Antibody Fv variants against a Clostridium KOW domain-containing protein

Lysine and arginine are awkward residues to bind: each carries a charge that prefers water at the end of a flexible, partly greasy chain. This site on a KOW domain-containing protein from Clostridium presented several of them, mostly in loops, mixed with a glutamate, tyrosines and isoleucines. A binder had to cover this patchwork while compensating for the water it displaced.

Target sequence: MKVGDKIWLRKYIGRSGHIIETTIKSIGRKYITVECLPKKKFYIENLQQKDGCGISDFLIRDIKQYVEREKRRKKVNKLLRFNWKRLNADDLEQILNILSNYKEEN

Starting Fv: VH: EVQLVQSGAEVKKPGSSVKVSCKASGGSLRYSEISWVRQAPGQGLEWMGGIVILIRNTNYAQKFQGRVTITADESTSTAYMELSSLRSEDTAVYYCARFSVRPDDDVVSWGQGTLVTVSS VL: NFMLTQPHSVSESPGKTVTISCTRSSGSIRSDDVYWYQQRPGSAPTTVIYRNDQRPSGVPDRFSGSIDSSSNSASLTISGLKTEDEADYYCQSDTDDGTIEVFGGGTKLTVL

This is the structural model for those sequences.
């Protein structure tokens, strides 16, 4: 990681998060700054914004990995909130067949 | 608590180079910034540059840009400062200082200093 | 870039209180944290204040740090002065982007 490298900012505006492509502007002793928000500092160690409170902005080094993890998380959340009562019996049996291959570890 | 032990005093001729070591004990350098600060006789502290070990980023004071090289070896927990093209005005005590890059740890530790004497 | 200006020397009697100022020439003193270092004659510096007003373990509570935005300065205050407090004191802060470390010129404290 060096000055001028491409990096991504996850910026929250209300409930919506936005991913902004930017570049590293400076690297100090503890903090990084980026061109699109040059006055905001992010910790080198964890890429979290300095003095963040609640939902805070952060930097992303590997955007492909991040996007893939977020897609997985959204799929899992969709399953956890799904209304199972709306499925017909054929669909439920297909799901049960998939689950029968799952082995619970103690 | 990380403690810093520096290499011993050196006497050098003008035009030569010096490489000072700074070894951390009681911990790893991985989450450290190591700064190099010198003090000429009777003078104040003058920052030369530093290295953030985790990402191997270096910053140098403009005065020393091109003459100073700061490196580190995590396997030996040792940082190095090399100053080239030595002049008599480079005679000073050279200190290393460790700053944590972790958000919750801001204490700075200093090495004991290394006297470098540059004389004809 | 900016300068950190300290008085060249200060003196005070044992048991009294002294304040050493550190004034930033441009930009805000609050843009980055201020550190204070003590250097006794013939010794390496040691940290007495970090992050504006925090004391490392082992530093007596008679050492305190503060920031004054109106004068754009930091201060080191030493109460209950002891003869062992006789030393040089340096303030230090980073540039706004954190890439350059700036030291004050130093203040010689004499305890008479």
């Amino acid at each position: 990681m060096k000055v001028g490298d491409k990096i991504w900012l996850r910026k929250y505006i209300g409930r919506s998060g936005h991913i902004i492509e930017t570049t590293i502007k400076s690297i100090g002793r503890k903090y990084i700054t980026v061109e699109c928000l040059p006055k905001k500092k992010f910790y080198i160690e964890n890429l979290q914004q300095k003095d963040g409170c609640g939902i805070s902005d952060f930097l992303i080094r590997d955007i492909k990995q991040y996007v893939e993890r977020e897609k997985r998380r959204k799929k899992v959340n969709k399953l956890l909130r799904f209304n199972w009562k709306r499925l017909n019996a054929d669909d439920l049996e297909q799901i049960l067949n998939i689950l029968s291959n799952y082995k619970e570890e103690n | 608590e990380v403690q810093l032990v520096q290499s011993g005093a050196e006497v050098k001729k003008p035009g030569s180079s010096v490489k000072v070591s700074c070894k951390a004990s009681g911990g790893s350098l991985r989450y450290s910034e190591i700064s190099w600060v010198r003090q000429a006789p009777g003078q104040g502290l003058e920052w030369m540059g530093g290295i953030v070990i985790l990402i191997r980023n270096t910053n140098y004071a403009q005065k020393f840009q091109g003459r100073v090289t700061i490196t580190a070896d995590e396997s030996t927990s040792t940082a190095y400062m090399e100053l080239s093209s030595l002049r008599s005005e480079d005679t000073a005590v050279y200190y290393c200082a460790r700053f944590s890059v972790r958000p919750d740890d801001d204490v700075v530790s200093w090495g004991q200093g290394t006297l470098v004497t540059v004389s004809s | 870039n900016f300068m950190l200006t300290q008085p060249h020397s200060v003196s005070e009697s044992p048991g009294k209180t002294v304040t050493i100022s550190c004034t930033r020439s441009s930009g805000s003193i609050r843009s980055d944290d201020v550190y204070w270092y003590q250097q006794r004659p013939g010794s390496a510096p040691t940290t007495v204040i970090y992050r504006n007003d925090q004391r490392p373990s082992g530093v007596p509570d008679r050492f305190s740090g503060s920031i004054d935005s109106s004068s754009n300065s930091a201060s080191l205050t030493i109460s209950g002065l002891k003869t062992e407090d006789e030393a040089d004191y340096y303030c230090q802060s980073d540039t706004d982007d954190g890439t350059i470390e700036v030291f004050g010129g130093g203040t010689k404290l004499t305890v008479l």

All structures here were predicted, and every outcome was computed from the modelled interfaces, not measured. HC and LC mark the antibody's heavy and light chains, numbered sequentially along each chain and not by an antibody scheme. Each design was built on the best design so far, initially the starting Fv.

The first design carried HC F99N/S100D/R102E, all in CDR-H3. HC F99 had rested against target R29 and K30, HC S100 had grazed K30, and HC R102 had made a backbone hydrogen bond to K30 and a salt bridge to target E45. The set was predicted to underperform the starting Fv by a wide margin. No reliable pose emerged. Losing a hydrophobic side chain and placing an acid near target E45 were both plausible costs, but the mutations could not be judged separately.

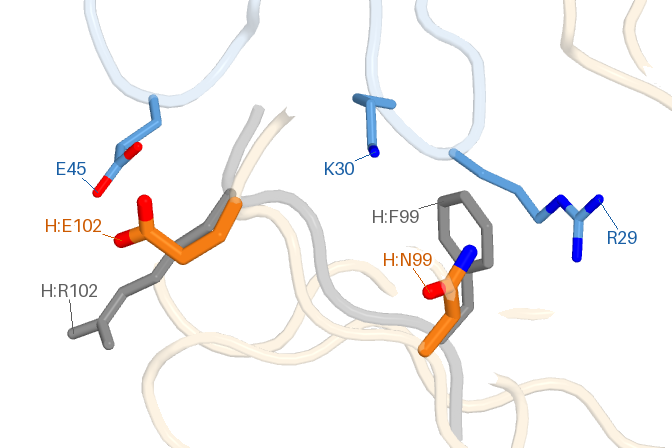
HC R102E and F99N laid onto the earlier design's pose beside target R29, K30 and E45, with old side chains gray, new ones orange and target residues blue. In every panel, a dashed line is a polar contact in that particular model; only those that persist from model to model count as bonds in the text.

HC P103M was combined with LC G98F/E101D. The proline, in CDR-H3, had lain against target Y43. In CDR-L3, LC G98 had brushed target G28 and R29, and LC E101 had formed a salt bridge with R29. The combination was classed as affinity-reducing in the prediction. Its binding geometry was uncertain; a shorter acid may have reached the arginine less well, or replacing proline and glycine may have reshaped the loops.

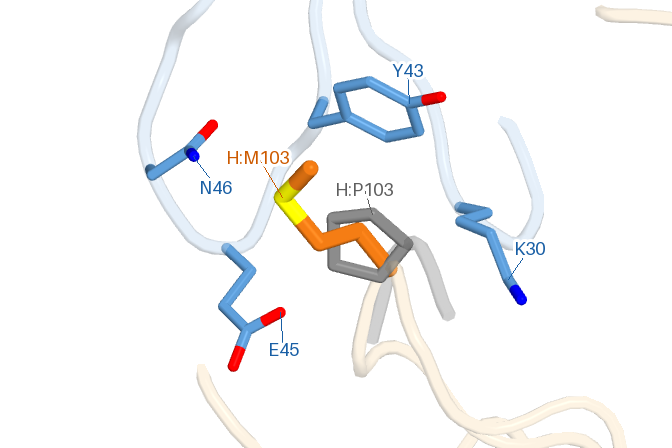
HC P103M with target K30, Y43, E45 and N46.

HC V52I added one carbon to a CDR-H2 residue that sat against target R29 and I44. Predicted binding went down sharply. The complex could not be modelled with confidence, but so large a response to so small a change suggested that the valine had little spare room.

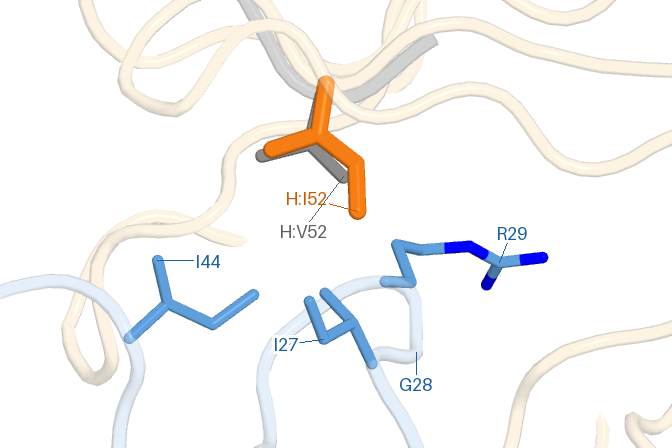
HC V52I with target I27, G28, R29 and I44.

HC S100Y put an aromatic ring on a CDR-H3 position that had only skimmed target K30. Carrying it, the Fv was expected to interact more weakly with the target than the best design so far did. There was no dependable pose to explain this, though the loop may have accommodated a small residue more easily.

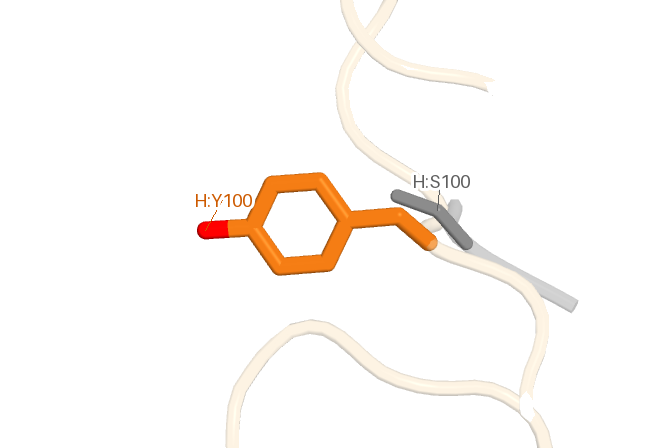
HC S100Y, with no target residue close enough to be drawn.

HC N57L exchanged a CDR-H2 amide, which had leaned on target I27, for a hydrocarbon of similar size. Relative to the best design so far, it seemed to strongly disfavor complex formation in the model. The new contacts could not be assigned. Leucine would ordinarily suit a neighboring isoleucine, so the result hinted that the amide's polarity or flat shape mattered.

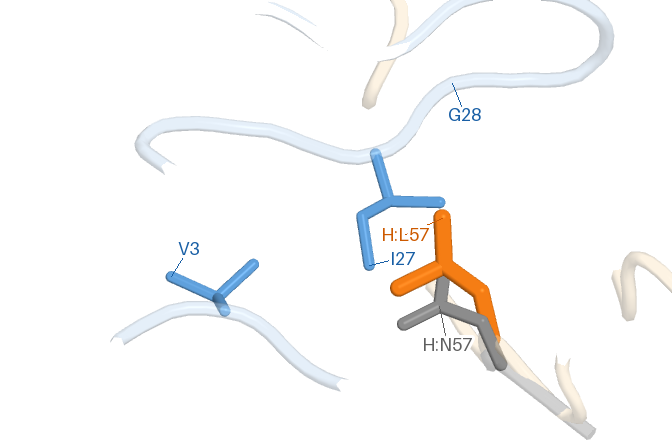
HC N57L laid onto the earlier design's pose, with target V3, I27 and G28.

LC T99V replaced a hydroxyl with a methyl group in CDR-L3, where the threonine had lightly touched target S26, I27 and G28. The effect on computed binding was a reduction. No trustworthy pose was obtained. Since the two residues are nearly the same shape, the hydroxyl may have been useful for solvation or loop structure.

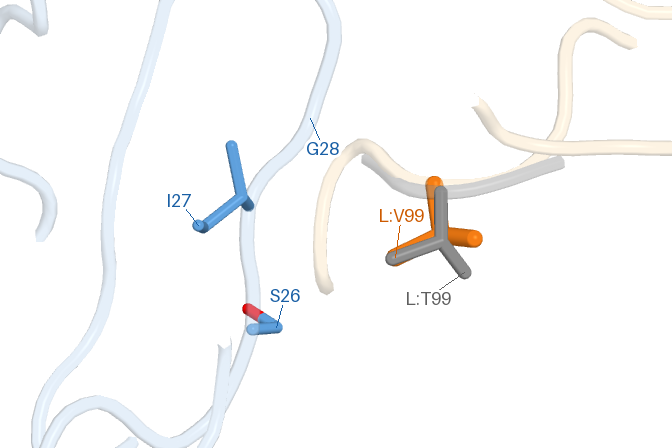
LC T99V with target S26, I27 and G28.

HC F99L traded the ring that had lain on target R29 and K30 for a smaller aliphatic group. It was predicted to outperform the starting Fv and became the best design so far. The leucine kept the contact with R29 but not with K30. HC S100 and D105 gained backbone hydrogen bonds to target K30, while HC R102 lost its salt bridge to target E45. A slimmer, still nonpolar residue probably let CDR-H3 settle more closely around the lysine.

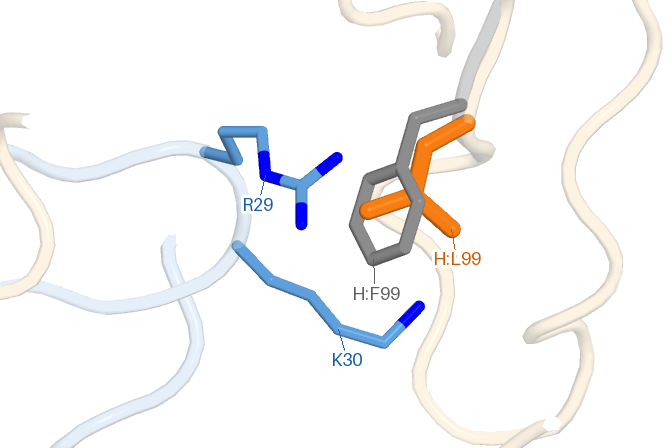
HC F99L with target R29 and K30.

On that background, HC R102Y altered a residue that still made a backbone hydrogen bond to target K30 and lay against target E45. The prediction marked it as strongly affinity-reducing, and gave no clear placement of the antibody. Both designs that replaced this arginine fared badly, consistent with a preference for a long, positive side chain near E45.

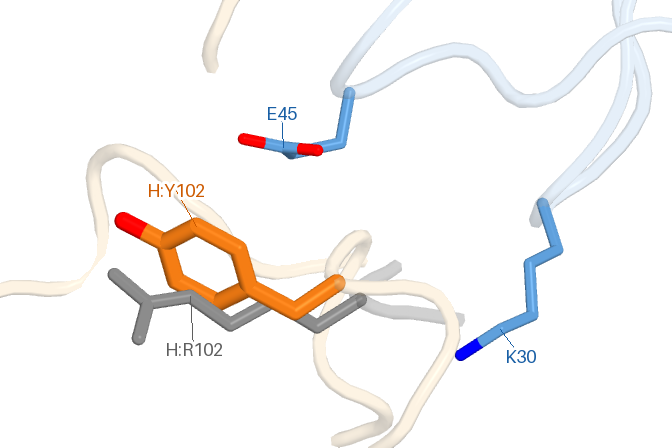
HC R102Y with target K30 and E45.

HC E33A/V101I came together with LC R30G. HC E33, in CDR-H1, had pressed against target R29 without forming a salt bridge. HC V101, in CDR-H3, had made glancing contact with target R29, K30 and E45, and LC R30, in CDR-L1, had no consistent partner on the target. Modelled binding went up, and all three mutations were carried forward. HC A33 still contacted R29, HC I101 now rested on E45, and LC G30 remained unengaged. Removing a poorly paired acid, extending a hydrophobic side chain and shedding positive charge against a basic site could each have contributed.

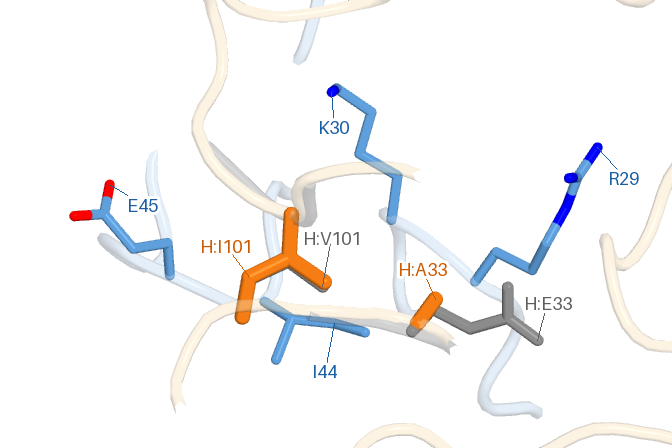
HC V101I and E33A with target R29, K30, I44 and E45.

HC N59I changed a CDR-H2 asparagine that had hydrogen-bonded to the backbone of target I27. With it, the Fv formed a far weaker predicted interaction than the best design so far. The isoleucine hardly reached I27. Its side chain cannot hydrogen-bond, so the likely cost was a lost polar anchor with almost no packing in return.

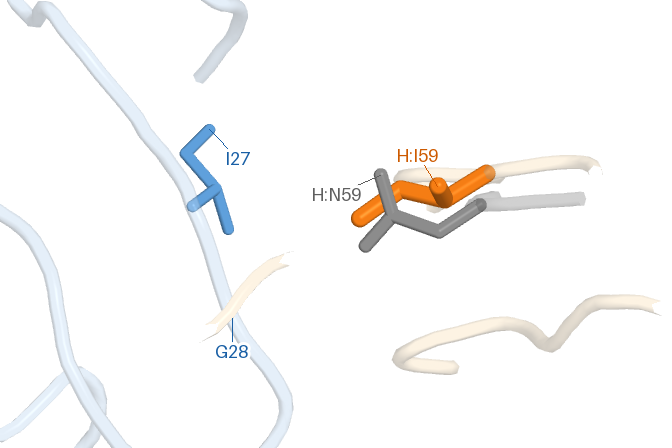
HC N59I with target I27 and G28.

Another design joined HC I55F/P103F to LC Q92T. HC I55, in CDR-H2, had contacted target M1, I27 and I44, HC P103 had sat against target Y43 and E45, and LC Q92, in CDR-L3, had just reached target R29. In the computation, the set appeared to disfavor complex formation heavily. No convincing pose was found. The added rings may have crowded the interface, but no single mutation could be blamed.

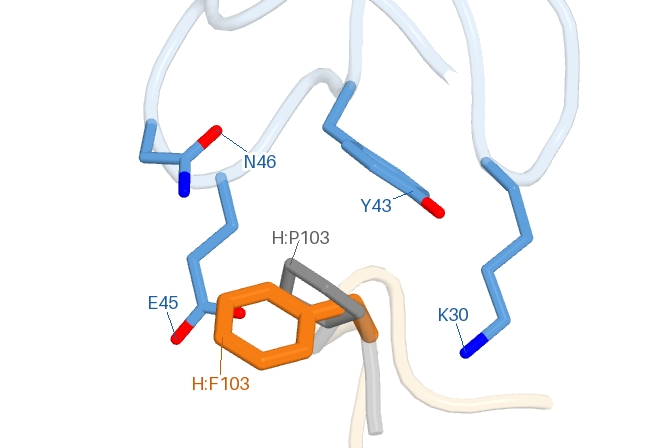
HC P103F with target K30, Y43, E45 and N46.

HC L99E placed an acid where the leucine had lain against target R29. Judged against the best design so far, its predicted effect on binding was a large reduction. The glutamate did form salt bridges with target R29 and K30, but HC R102 lost its backbone hydrogen bond to K30, and that lysine ended up near the like charge of LC R51. The new ion pairs probably did not repay these changes and the cost of taking a carboxylate out of water.

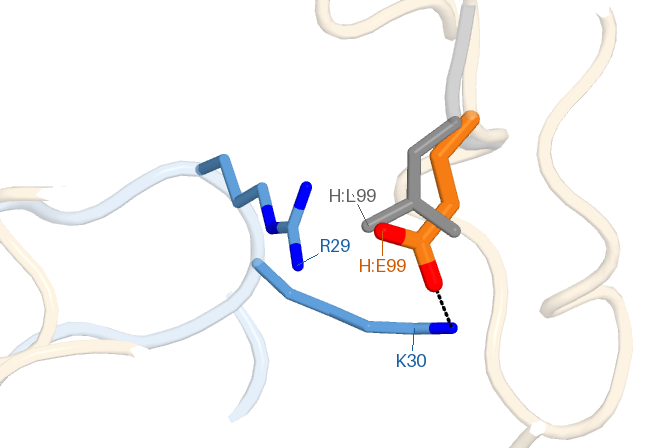
HC L99E with target R29 and K30.

HC N57M offered a flexible, nonpolar side chain in place of the asparagine touching target I27. It was computed to fall far short of the best design so far. Methionine still lay against I27, so the contacts did not explain the drop. Together with the leucine variant, it suggested that hydrophobic contact was no substitute for the amide.

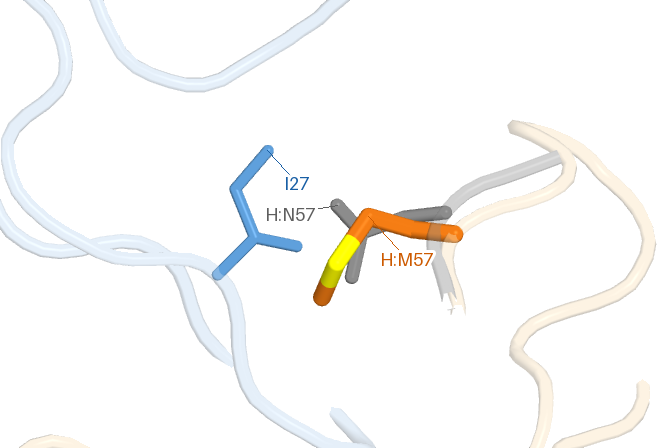
HC N57M with target I27.

HC A33S added a hydroxyl to the CDR-H1 alanine that sat against target R29. It was predicted to be affinity-enhancing and was kept. The serine preserved that contact and hydrogen-bonded to the R29 backbone. HC L99 also gained contact with target K30, while HC I55 lost its packing against target M1 and I44. Serine was probably small enough to fit while satisfying a backbone group that alanine could not.

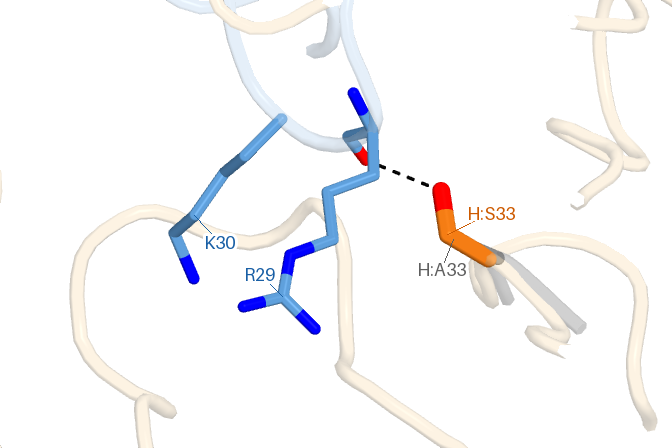
HC A33S with target R29 and K30.

HC S33A/V108I was paired with LC I100P. HC S33 had held the backbone of target R29, HC V108 in CDR-H3 had only grazed that arginine, and LC I100 in CDR-L3 had made no lasting target contact. Expected binding fell steeply. HC A33 touched R29 without the hydrogen bond, and the other mutated positions stayed peripheral. Hydrogen bonds from HC N57 to the target I27 backbone and from LC Q92 to R29 disappeared, as did the contact of HC L99 with target K30. HC I55 regained target M1 and I44, and LC D96 gained a backbone hydrogen bond to target S26. Given the preceding design, losing the serine probably explained part of the fall, and the proline may also have strained CDR-L3.

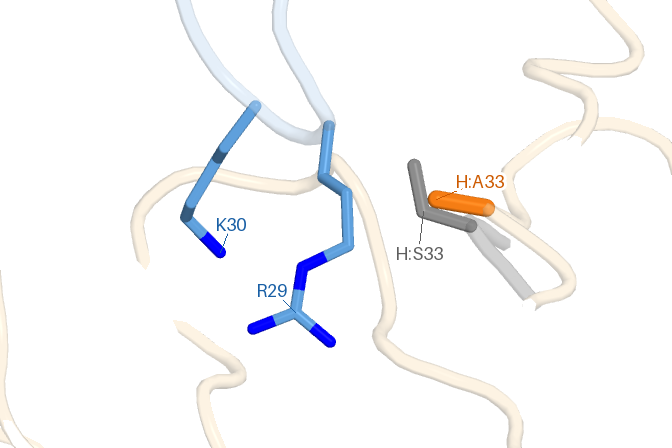
HC S33A with target R29 and K30.

The best design overall carried HC E33S/F99L/V101I and LC R30G relative to the starting Fv. It was predicted to bind far better than the start, and its interface was modelled with moderate confidence.

Final Fv: VH: EVQLVQSGAEVKKPGSSVKVSCKASGGSLRYSSISWVRQAPGQGLEWMGGIVILIRNTNYAQKFQGRVTITADESTSTAYMELSSLRSEDTAVYYCARLSIRPDDDVVSWGQGTLVTVSS VL: NFMLTQPHSVSESPGKTVTISCTRSSGSIGSDDVYWYQQRPGSAPTTVIYRNDQRPSGVPDRFSGSIDSSSNSASLTISGLKTEDEADYYCQSDTDDGTIEVFGGGTKLTVL

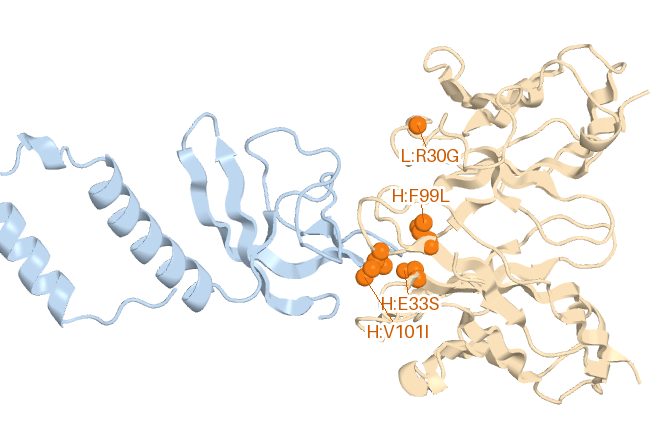
The whole final complex, with the target pale blue, the binder pale orange and side chains that differ from the start as orange spheres.

Taken together, the predictions favored a binder built around target R29 and K30. Next to these residues they preferred a small hydrogen-bonding serine at HC 33, a compact valine at HC 52 and a nonpolar leucine at HC 99. In the final model, LC D94 and E101 paired with R29, helped by LC Q92, while HC D106 paired with K30 amid backbone hydrogen bonds from CDR-H3. Farther out, LC D32 and D33 met target K41 and K50, respectively.

At target I27, the predictions favored asparagines at HC 57 and 59, both able to bond to its backbone. At target E45 they favored arginine at HC 102, whose salt bridge was present again in the final model, flanked by nonpolar HC I101 and P103. They argued against extra bulk at HC 52 or 100, an acid at HC 99 despite its positive neighbors, and hydrophobic replacements for the polar side chains at HC 57, HC 59 and LC 99.